# Designing a minibinder for Rho GTPase-activating protein 40

The target is the Rho-GAP domain of mouse Rho GTPase-activating protein 40.

Target sequence: VPLHSLLEADHRVFPSTQVPLLLQALLSCLEKRGLDTEGILRVPGSQARVKGLEQKLERDFYAGLVSWDKVHPNDASDLLKRFLRKLPVPLLTAEYLPAFASVPDIPDLKQRLQALHLLVLLLPEPNRNTLKALLEFLRKVAAQEQHNKMTLWNVSTVMVPSLFLPRGRPPKLTKGGKQLAEGAAEVVCMMVQYQDLLW

Starting binder: MEDIVKELKDLLEKIMKDFKKKSGDKPSDGGGSDSDSKYSEVMAVILKAIFKVFIKSKDEKKAKEFVKRLKRVDKFVDKQ

A model of the two together, with the target as the first chain:
Amino acid sequence: VPLHSLLEADHRVFPSTQVPLLLQALLSCLEKRGLDTEGILRVPGSQARVKGLEQKLERDFYAGLVSWDKVHPNDASDLLKRFLRKLPVPLLTAEYLPAFASVPDIPDLKQRLQALHLLVLLLPEPNRNTLKALLEFLRKVAAQEQHNKMTLWNVSTVMVPSLFLPRGRPPKLTKGGKQLAEGAAEVVCMMVQYQDLLW
Amino acid sequence: MEDIVKELKDLLEKIMKDFKKKSGDKPSDGGGSDSDSKYSEVMAVILKAIFKVFIKSKDEKKAKEFVKRLKRVDKFVDKQ
């Protein structure tokens, strides 16, 4: 379901929301109960539980019948990643993904930040707002490294498939695939670090 | 709309001048630096997109917000 369609459905309940309500619920669950979970975002949840939760969310989310208190943090983490991968157009958009991945090749930090800020501004407003909400959460995970054992680099790396490769591999993933993934992780890391500037 | 397009153009020209300055005096050794080539590719994509989305669309509200946020990044760079 496209991001704008998710927001249209949400507006029937909360007319002014700028970030999908499902994503907000997932992030809230993770912020309340997942920030000190060892390996959060990296350790997979139960595939059976996650599948059942997806079906329940499709049926019951707007009725308010989903109890987030009973959702395991690793399952909520998998649901977050699935949410991002299920977007028919990637959050960062297919048009700009190669440019996002190339930002780390610019040697000067200020120039990297200028380029990154322009790319963020080019994102449609729903994408830009949704990305900010995600980055705020990722910063909180990294801030709790002492408890969850996830460095900012670990957090950035684990999110790359969900942000850069949501439906499959780029057609040109060859020998450079590891370099492209490392560049993508650096971009996520920069966006988390500099979000107050970029937004 | 004509005023905001001019302001956007002026800001983009300032950013391009500052960027050329900080990349040093253009590497004259030709294609020896892959980082400079990648930078040019990224900026070409960005500038084309800015032209398409904000200048051709004539959406003044989006252009005003873009200029506002671009000025914020420009101020940060000037401070550093």

All structures and binding outcomes here are computed predictions, not experimental measurements.

## Contacts near the target's C-terminus

Trial 1 makes the swaps K22Q/M43A/R72A. Binder Lys22 lies near the like-charged target Lys110, Met43 grazes target Ala115 and Leu118, and Arg72 hydrogen-bonds to the backbone of target Asp196 and Trp199. If these swaps are made, the binder is predicted to bind far worse than the starting design, which remains the best design so far. No reliable pose emerges. Losing the arginine's hydrogen bonds may outweigh any relief of charge repulsion.

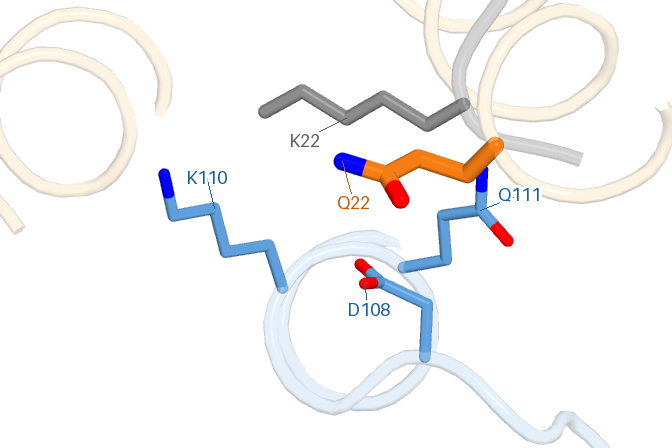
K22Q overlaid on the starting pose, with the old side chain gray, the new one orange, and target Asp108, Lys110 and Gln111 blue. These views use one predicted model apiece and draw its polar contacts as dashes; some don't hold up in repeat predictions, and the text doesn't count them.

Trial 2 is F19T/F76L. Binder Phe19 rests on target Gln111, and Phe76 on target Leu113 and Leu197. The prediction: essentially no change in binding, so neither swap is kept. Thr19 retains Gln111 and hydrogen-bonds to target Gln114, while Leu76 trades Leu113 for target His117. Gains and losses may cancel.

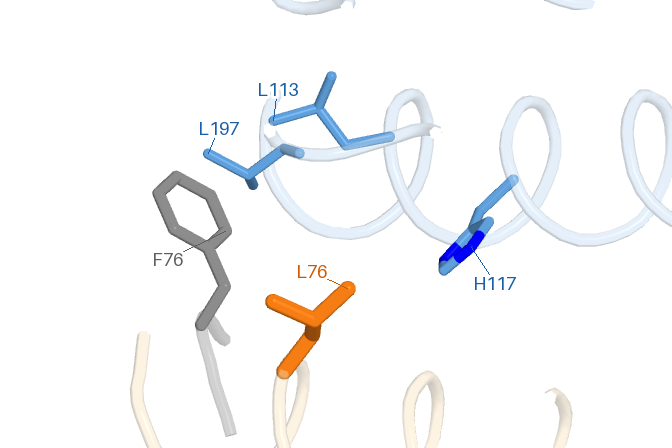
F76L with target Leu113, His117 and Leu197.

Trial 3 is V45A/R69Y. Binder Val45 brushes target Ala99, and Arg69 lies against target Leu121 and Trp199. Once these swaps are introduced, the binder is predicted to become weaker, and they are dropped. Its placement is uncertain, though a rigid ring may fit poorly where arginine can bend.

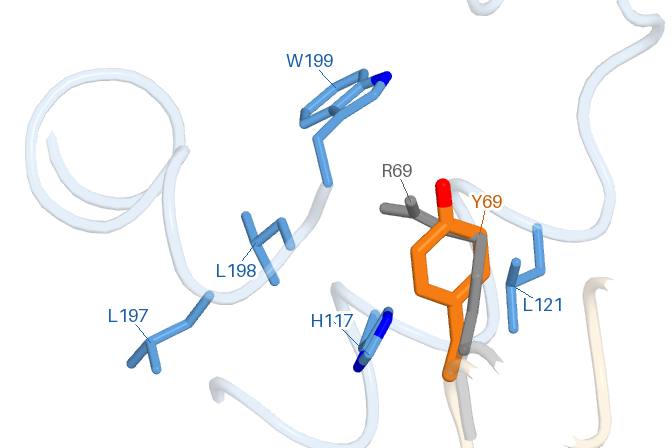
R69Y with target His117, Leu121 and Trp199.

## The central leucine patch and its borders

Trial 4 is M43L/I46M/F54W. In the binder's second helix, Met43 lightly contacts target Ala115 and Leu118, Ile46 sits on both and on target Leu119, and Phe54 has no stable partner. As a result of the swaps, predicted affinity is lost, and they are discarded. No convincing complex forms. All three remain hydrophobic, so shape may be the problem.

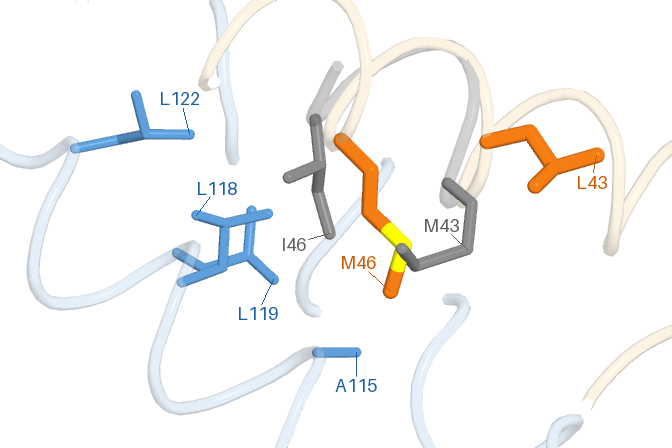
I46M and M43L with target Ala115, Leu118 and Leu119.

Trial 5 is A49W/R72K. Binder Ala49 nestles against target Tyr96 and Leu122, while Arg72 bonds to the target's C-terminal backbone. The variant shows reduced predicted binding and is set aside. Its pose is unresolved. Tryptophan may overfill the alanine's space, and lysine keeps arginine's charge but lacks its broad hydrogen-bonding group.

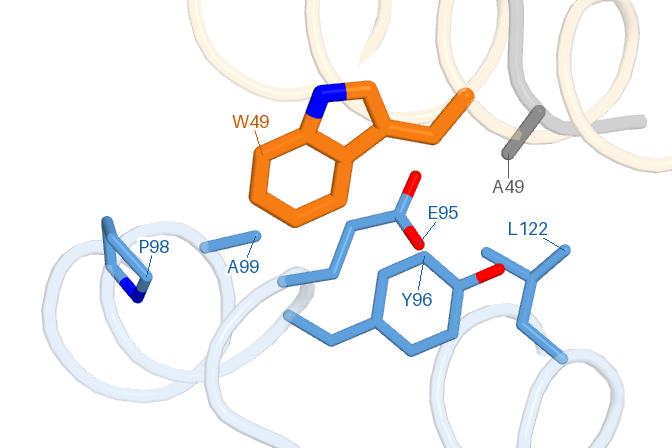
A49W with target Tyr96, Ala99 and Leu122.

Trial 6 is I15Q/F54L. Binder Ile15 just reaches target Gln114, and Phe54 has no lasting contact. There is reason to expect binding that is neither stronger nor weaker, so the starting design stays. Gln15 hydrogen-bonds to Gln114, and Leu54 remains unengaged. Binder Val77 and Gln80 lose contacts with target Lys110, perhaps offsetting the new bond.

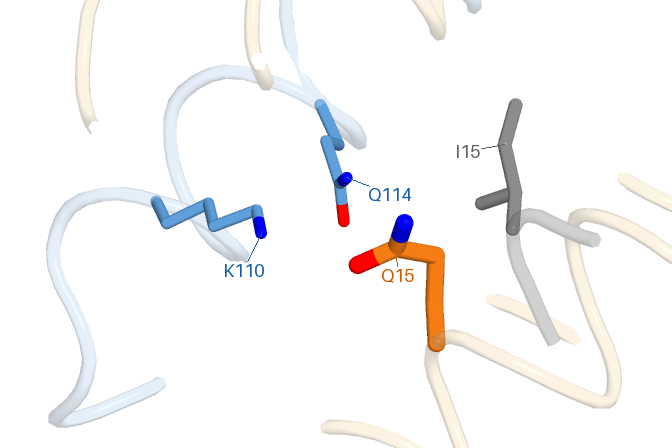
I15Q with target Lys110 and Gln114.

Trial 7 is S23L/R69W. Binder Ser23 skims target Gln111, and Arg69 lies on target Leu121 and Trp199. If both swaps are made, the binder is expected to bind worse, so neither is kept. There is no dependable pose to inspect, but a second aromatic at position 69 adds to the suspicion of crowding.

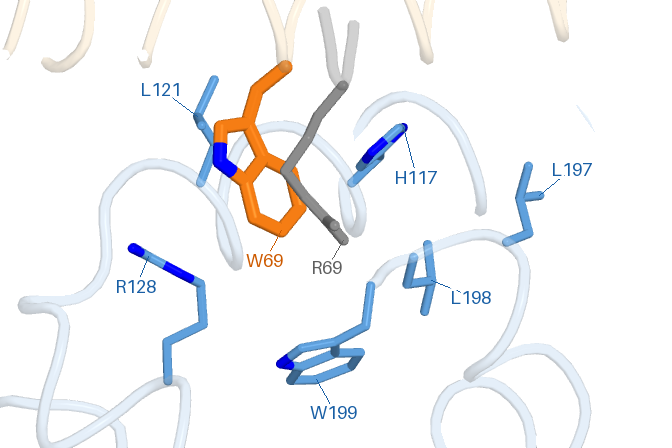
R69W with target His117, Leu121 and Trp199.

Trial 8 is S35R/I46W. Binder Ser35, in a loop, touches target Pro107, and Ile46 covers target Ala115, Leu118 and Leu119. The prediction: a far worse binder, which is discarded. No clear binding mode survives. Tryptophan at this close-fitting center could hold the helices apart, although Arg35 may contribute.

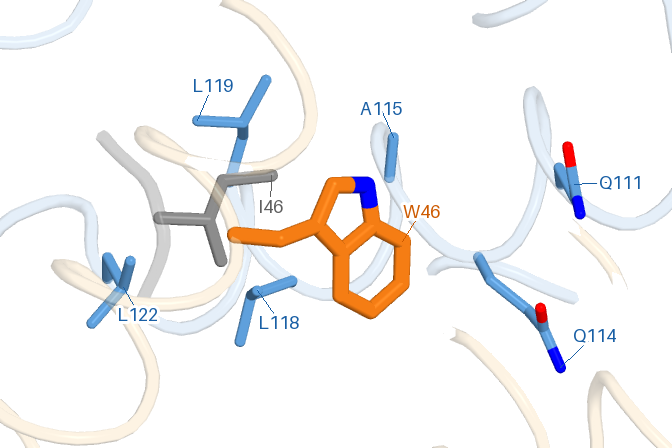
I46W with target Ala115, Leu118 and Leu119.

## The center and flanks of the helical face

Trial 9 is D36P/F66A. Binder Asp36 is a loop residue with no regular target partner, and Phe66 leans on target Leu121. Once these swaps are introduced, the binder is predicted to become tighter, and this is now the best design so far. Pro36 stays clear of the target, and Ala66 only grazes Leu121. The binder's first helix gains contacts: Ile15 with target Gln114, Asp18 with target Gln111, and Lys22 with target Asp108. Removing the ring may let the binder settle differently, or proline may stiffen the loop.

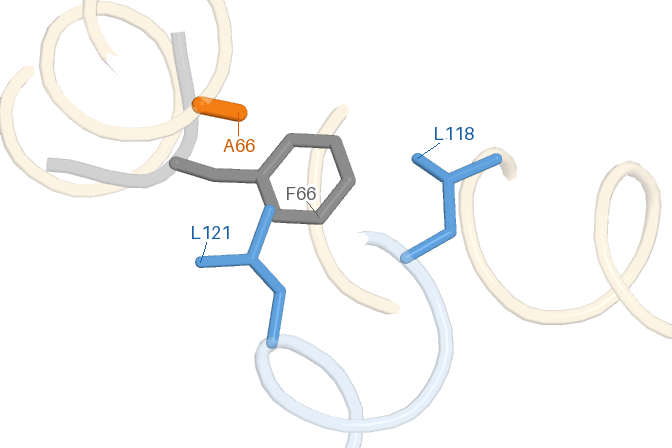
F66A with target Leu118 and Leu121.

Trial 10 is I15H/D74W. Binder Ile15 now rests on target Gln114, and Asp74 forms a salt bridge with target Lys110. As a result of the swaps, predicted affinity is lost, and both are dropped. Both new rings contact Gln114, with His15 adding a hydrogen bond. That apparently cannot repay the missing salt bridge and binder Phe19's lost contacts with target Ile106 and Gln111.

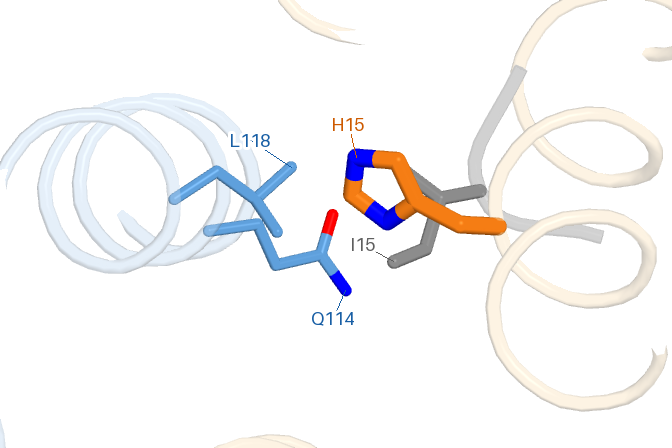
I15H with target Gln114 and Leu118.

Trial 11 is D18G/I46M. Binder Asp18 makes a backbone hydrogen bond with target Gln111, and Ile46 sits on target Leu118 and Leu119. The variant shows reduced predicted binding and is not kept. Both new residues preserve these contacts, but binder Lys38 loses its salt bridge with target Asp105, and binder Met43 leaves target Ala115. Methionine may shift the packing, or glycine may loosen the first helix.

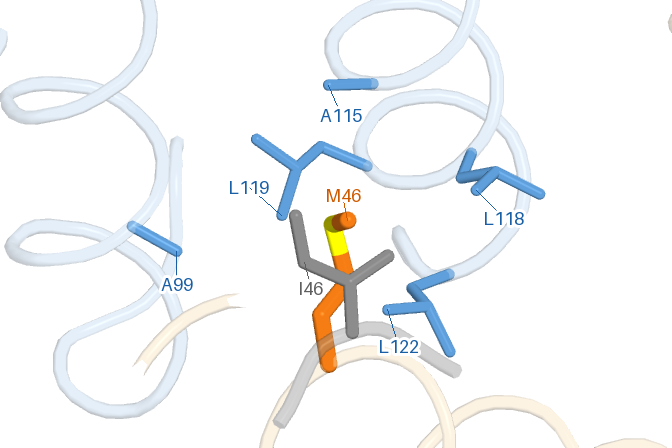
I46M with target Ala115, Leu118 and Leu119.

Trial 12 is I46M/F76I. Binder Ile46 meets the same target leucines, and Phe76 lies among target Leu113, Tyr194 and Leu197. There is reason to expect much weaker binding, so the pair is dropped. No trustworthy pose remains. Short, branched isoleucine may fill the site at 76 poorly, compounding any cost of Met46.

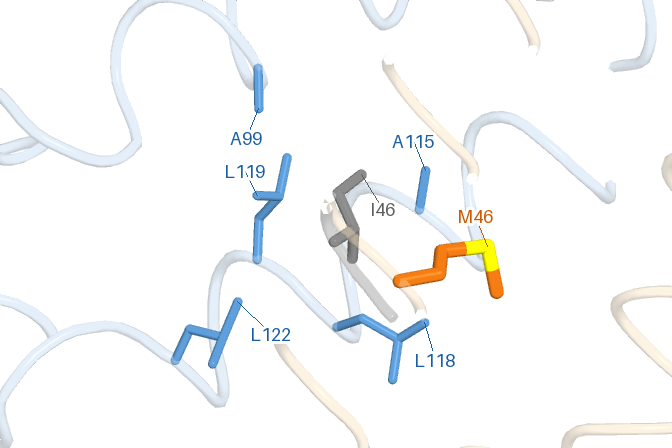
I46M with target Leu118, Leu119 and Leu122.

Trial 13 is I46M/R72E. Binder Ile46 rests on the target's leucine patch, and Arg72 now bonds to the backbone of target Leu197 and Trp199. If these swaps are made, the binder is predicted to bind far worse, and they are abandoned. The complex is poorly defined. Glutamate cannot donate hydrogen bonds to backbone carbonyls, which plausibly adds to any penalty from Met46.

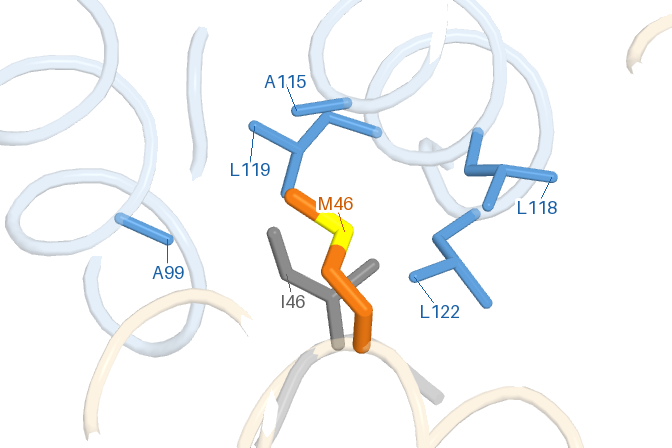
I46M with target Ala99, Leu118 and Leu119.

Trial 14 is I15Y/F76L. Binder Ile15 contacts target Gln114, and Phe76 spans target Leu113, Tyr194 and Leu197. The prediction: a worse binder, so the trial 9 design stays. Tyr15 finds no steady partner, and Leu76 retains only Leu197. Since F76L was part of a neutral pair in trial 2, the cost may come from Tyr15 or from the changed setting.

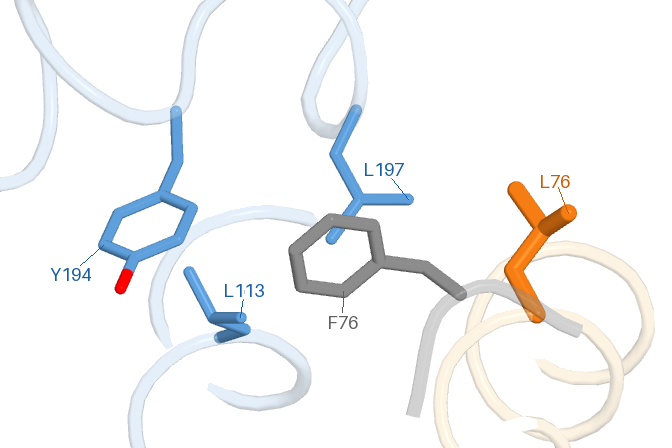
F76L with target Leu113, Tyr194 and Leu197.

## Along target His117, Leu121 and Glu125

Trial 15 is R69N/V73I. Binder Arg69 contacts target His117, Leu121 and Trp199 and bonds to the backbone of target Leu198. Binder Val73 touches target His117 and Leu197. Once the swaps are introduced, the binder is predicted to become tighter, making this the best design so far. Asn69 keeps only His117, while Ile73 reaches target Leu113, Gln114 and His117. Binder Lys62 and Glu65 gain salt bridges with target Glu125 and Arg128, respectively. Less bulk at 69 and slightly more at 73 may seat the third helix better.

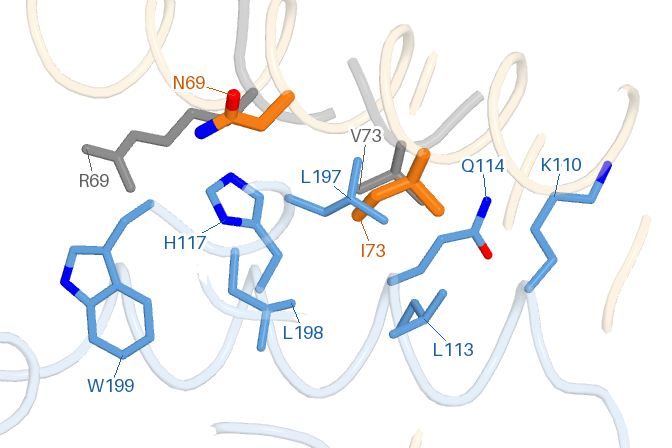
R69N and V73I with target Leu113, Gln114 and His117.

Trial 16 is E65D/N69F/L70F. Binder Glu65 touches target Leu121 and pairs with target Arg128, Asn69 meets target His117, and Leu70 covers target Gln114, His117 and Leu118. As a result of the swaps, predicted affinity is lost, and none is kept. The shorter Asp65 loses the salt bridge, Phe69 adds Leu121, and Phe70 gives up His117. Binder Leu12 and Ile15 also lose target contacts, suggesting that the rings displace the first helix.

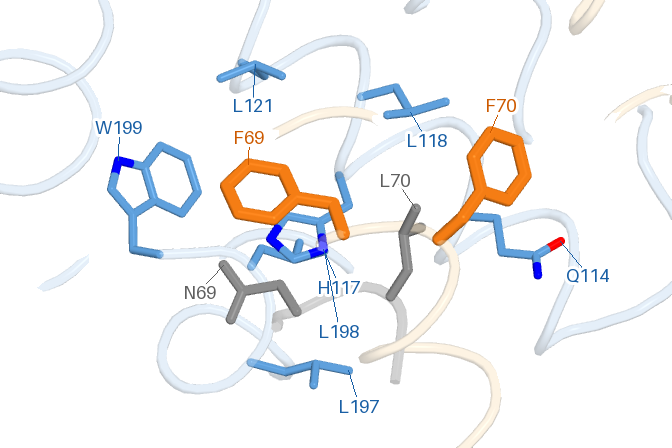
N69F and L70F with target Gln114, His117, Leu118 and Leu121.

Trial 17 is I50V/V53K/K62Y. Binder Ile50 touches target Leu118 and Leu122, and Val53 also meets Leu122. Binder Lys62 pairs with target Glu125 but lies near the positive target Arg128. The variant shows improved predicted binding and is kept. Val50 holds both leucines, and Lys53 lies along Leu122 while hydrogen-bonding to its backbone. Tyr62 rests on target Leu121 and hydrogen-bonds to Glu125, which now pairs with binder Lys61. The gain plausibly combines added contacts with less repulsion.

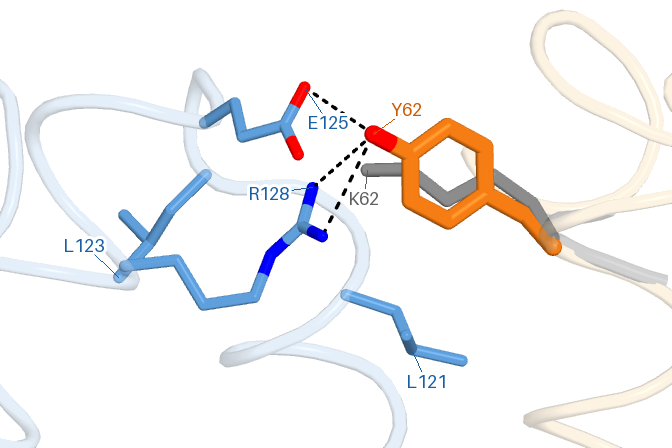
K62Y with target Leu121, Glu125 and Arg128.

## The whole interface

The best design overall carries D36P/I50V/V53K/K62Y/F66A/R69N/V73I. It is predicted to bind far better than the starting design, with a confidently modelled interface.

Final binder: MEDIVKELKDLLEKIMKDFKKKSGDKPSDGGGSDSPSKYSEVMAVILKAVFKKFIKSKDEKYAKEAVKNLKRIDKFVDKQ

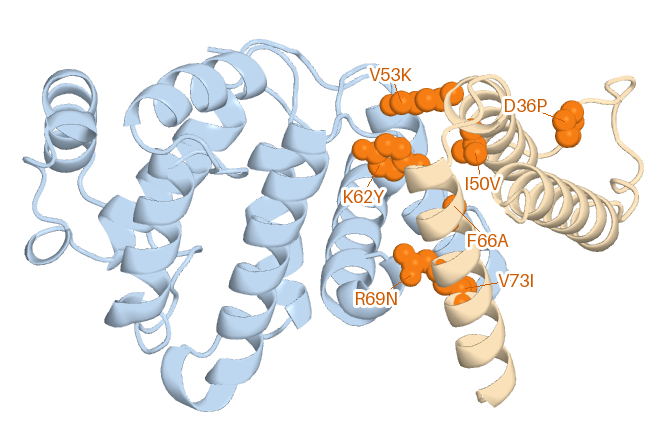
The final complex, with the target pale blue, the binder pale orange and the changed side chains as orange spheres.

Because the swaps came in groups, preferences at single positions are inferences. The predictions favor compact hydrophobic side chains over the target's Ala115, Leu118, Leu119 and Leu122, supplied by binder Ile46, Ala49 and Val50. Further along, they favor binder Ile73 against target Leu113, binder Phe76 among target Leu113, Tyr194 and Leu197, and small residues at binder positions 66 and 69.

Around this core, they favor hydrogen-bond donors to the target backbone, especially binder Arg72 and also Lys53. Binder Lys22, Lys61 and Asp74 complement the charges of target Asp108, Glu125 and Lys110, respectively, while binder Tyr62 offers both a ring for packing and a hydrogen bond.

The changes to avoid are methionine or tryptophan at binder position 46, aromatic rings at 15 or 69, and replacement of Arg72. Every variant carrying one of these is predicted to bind worse.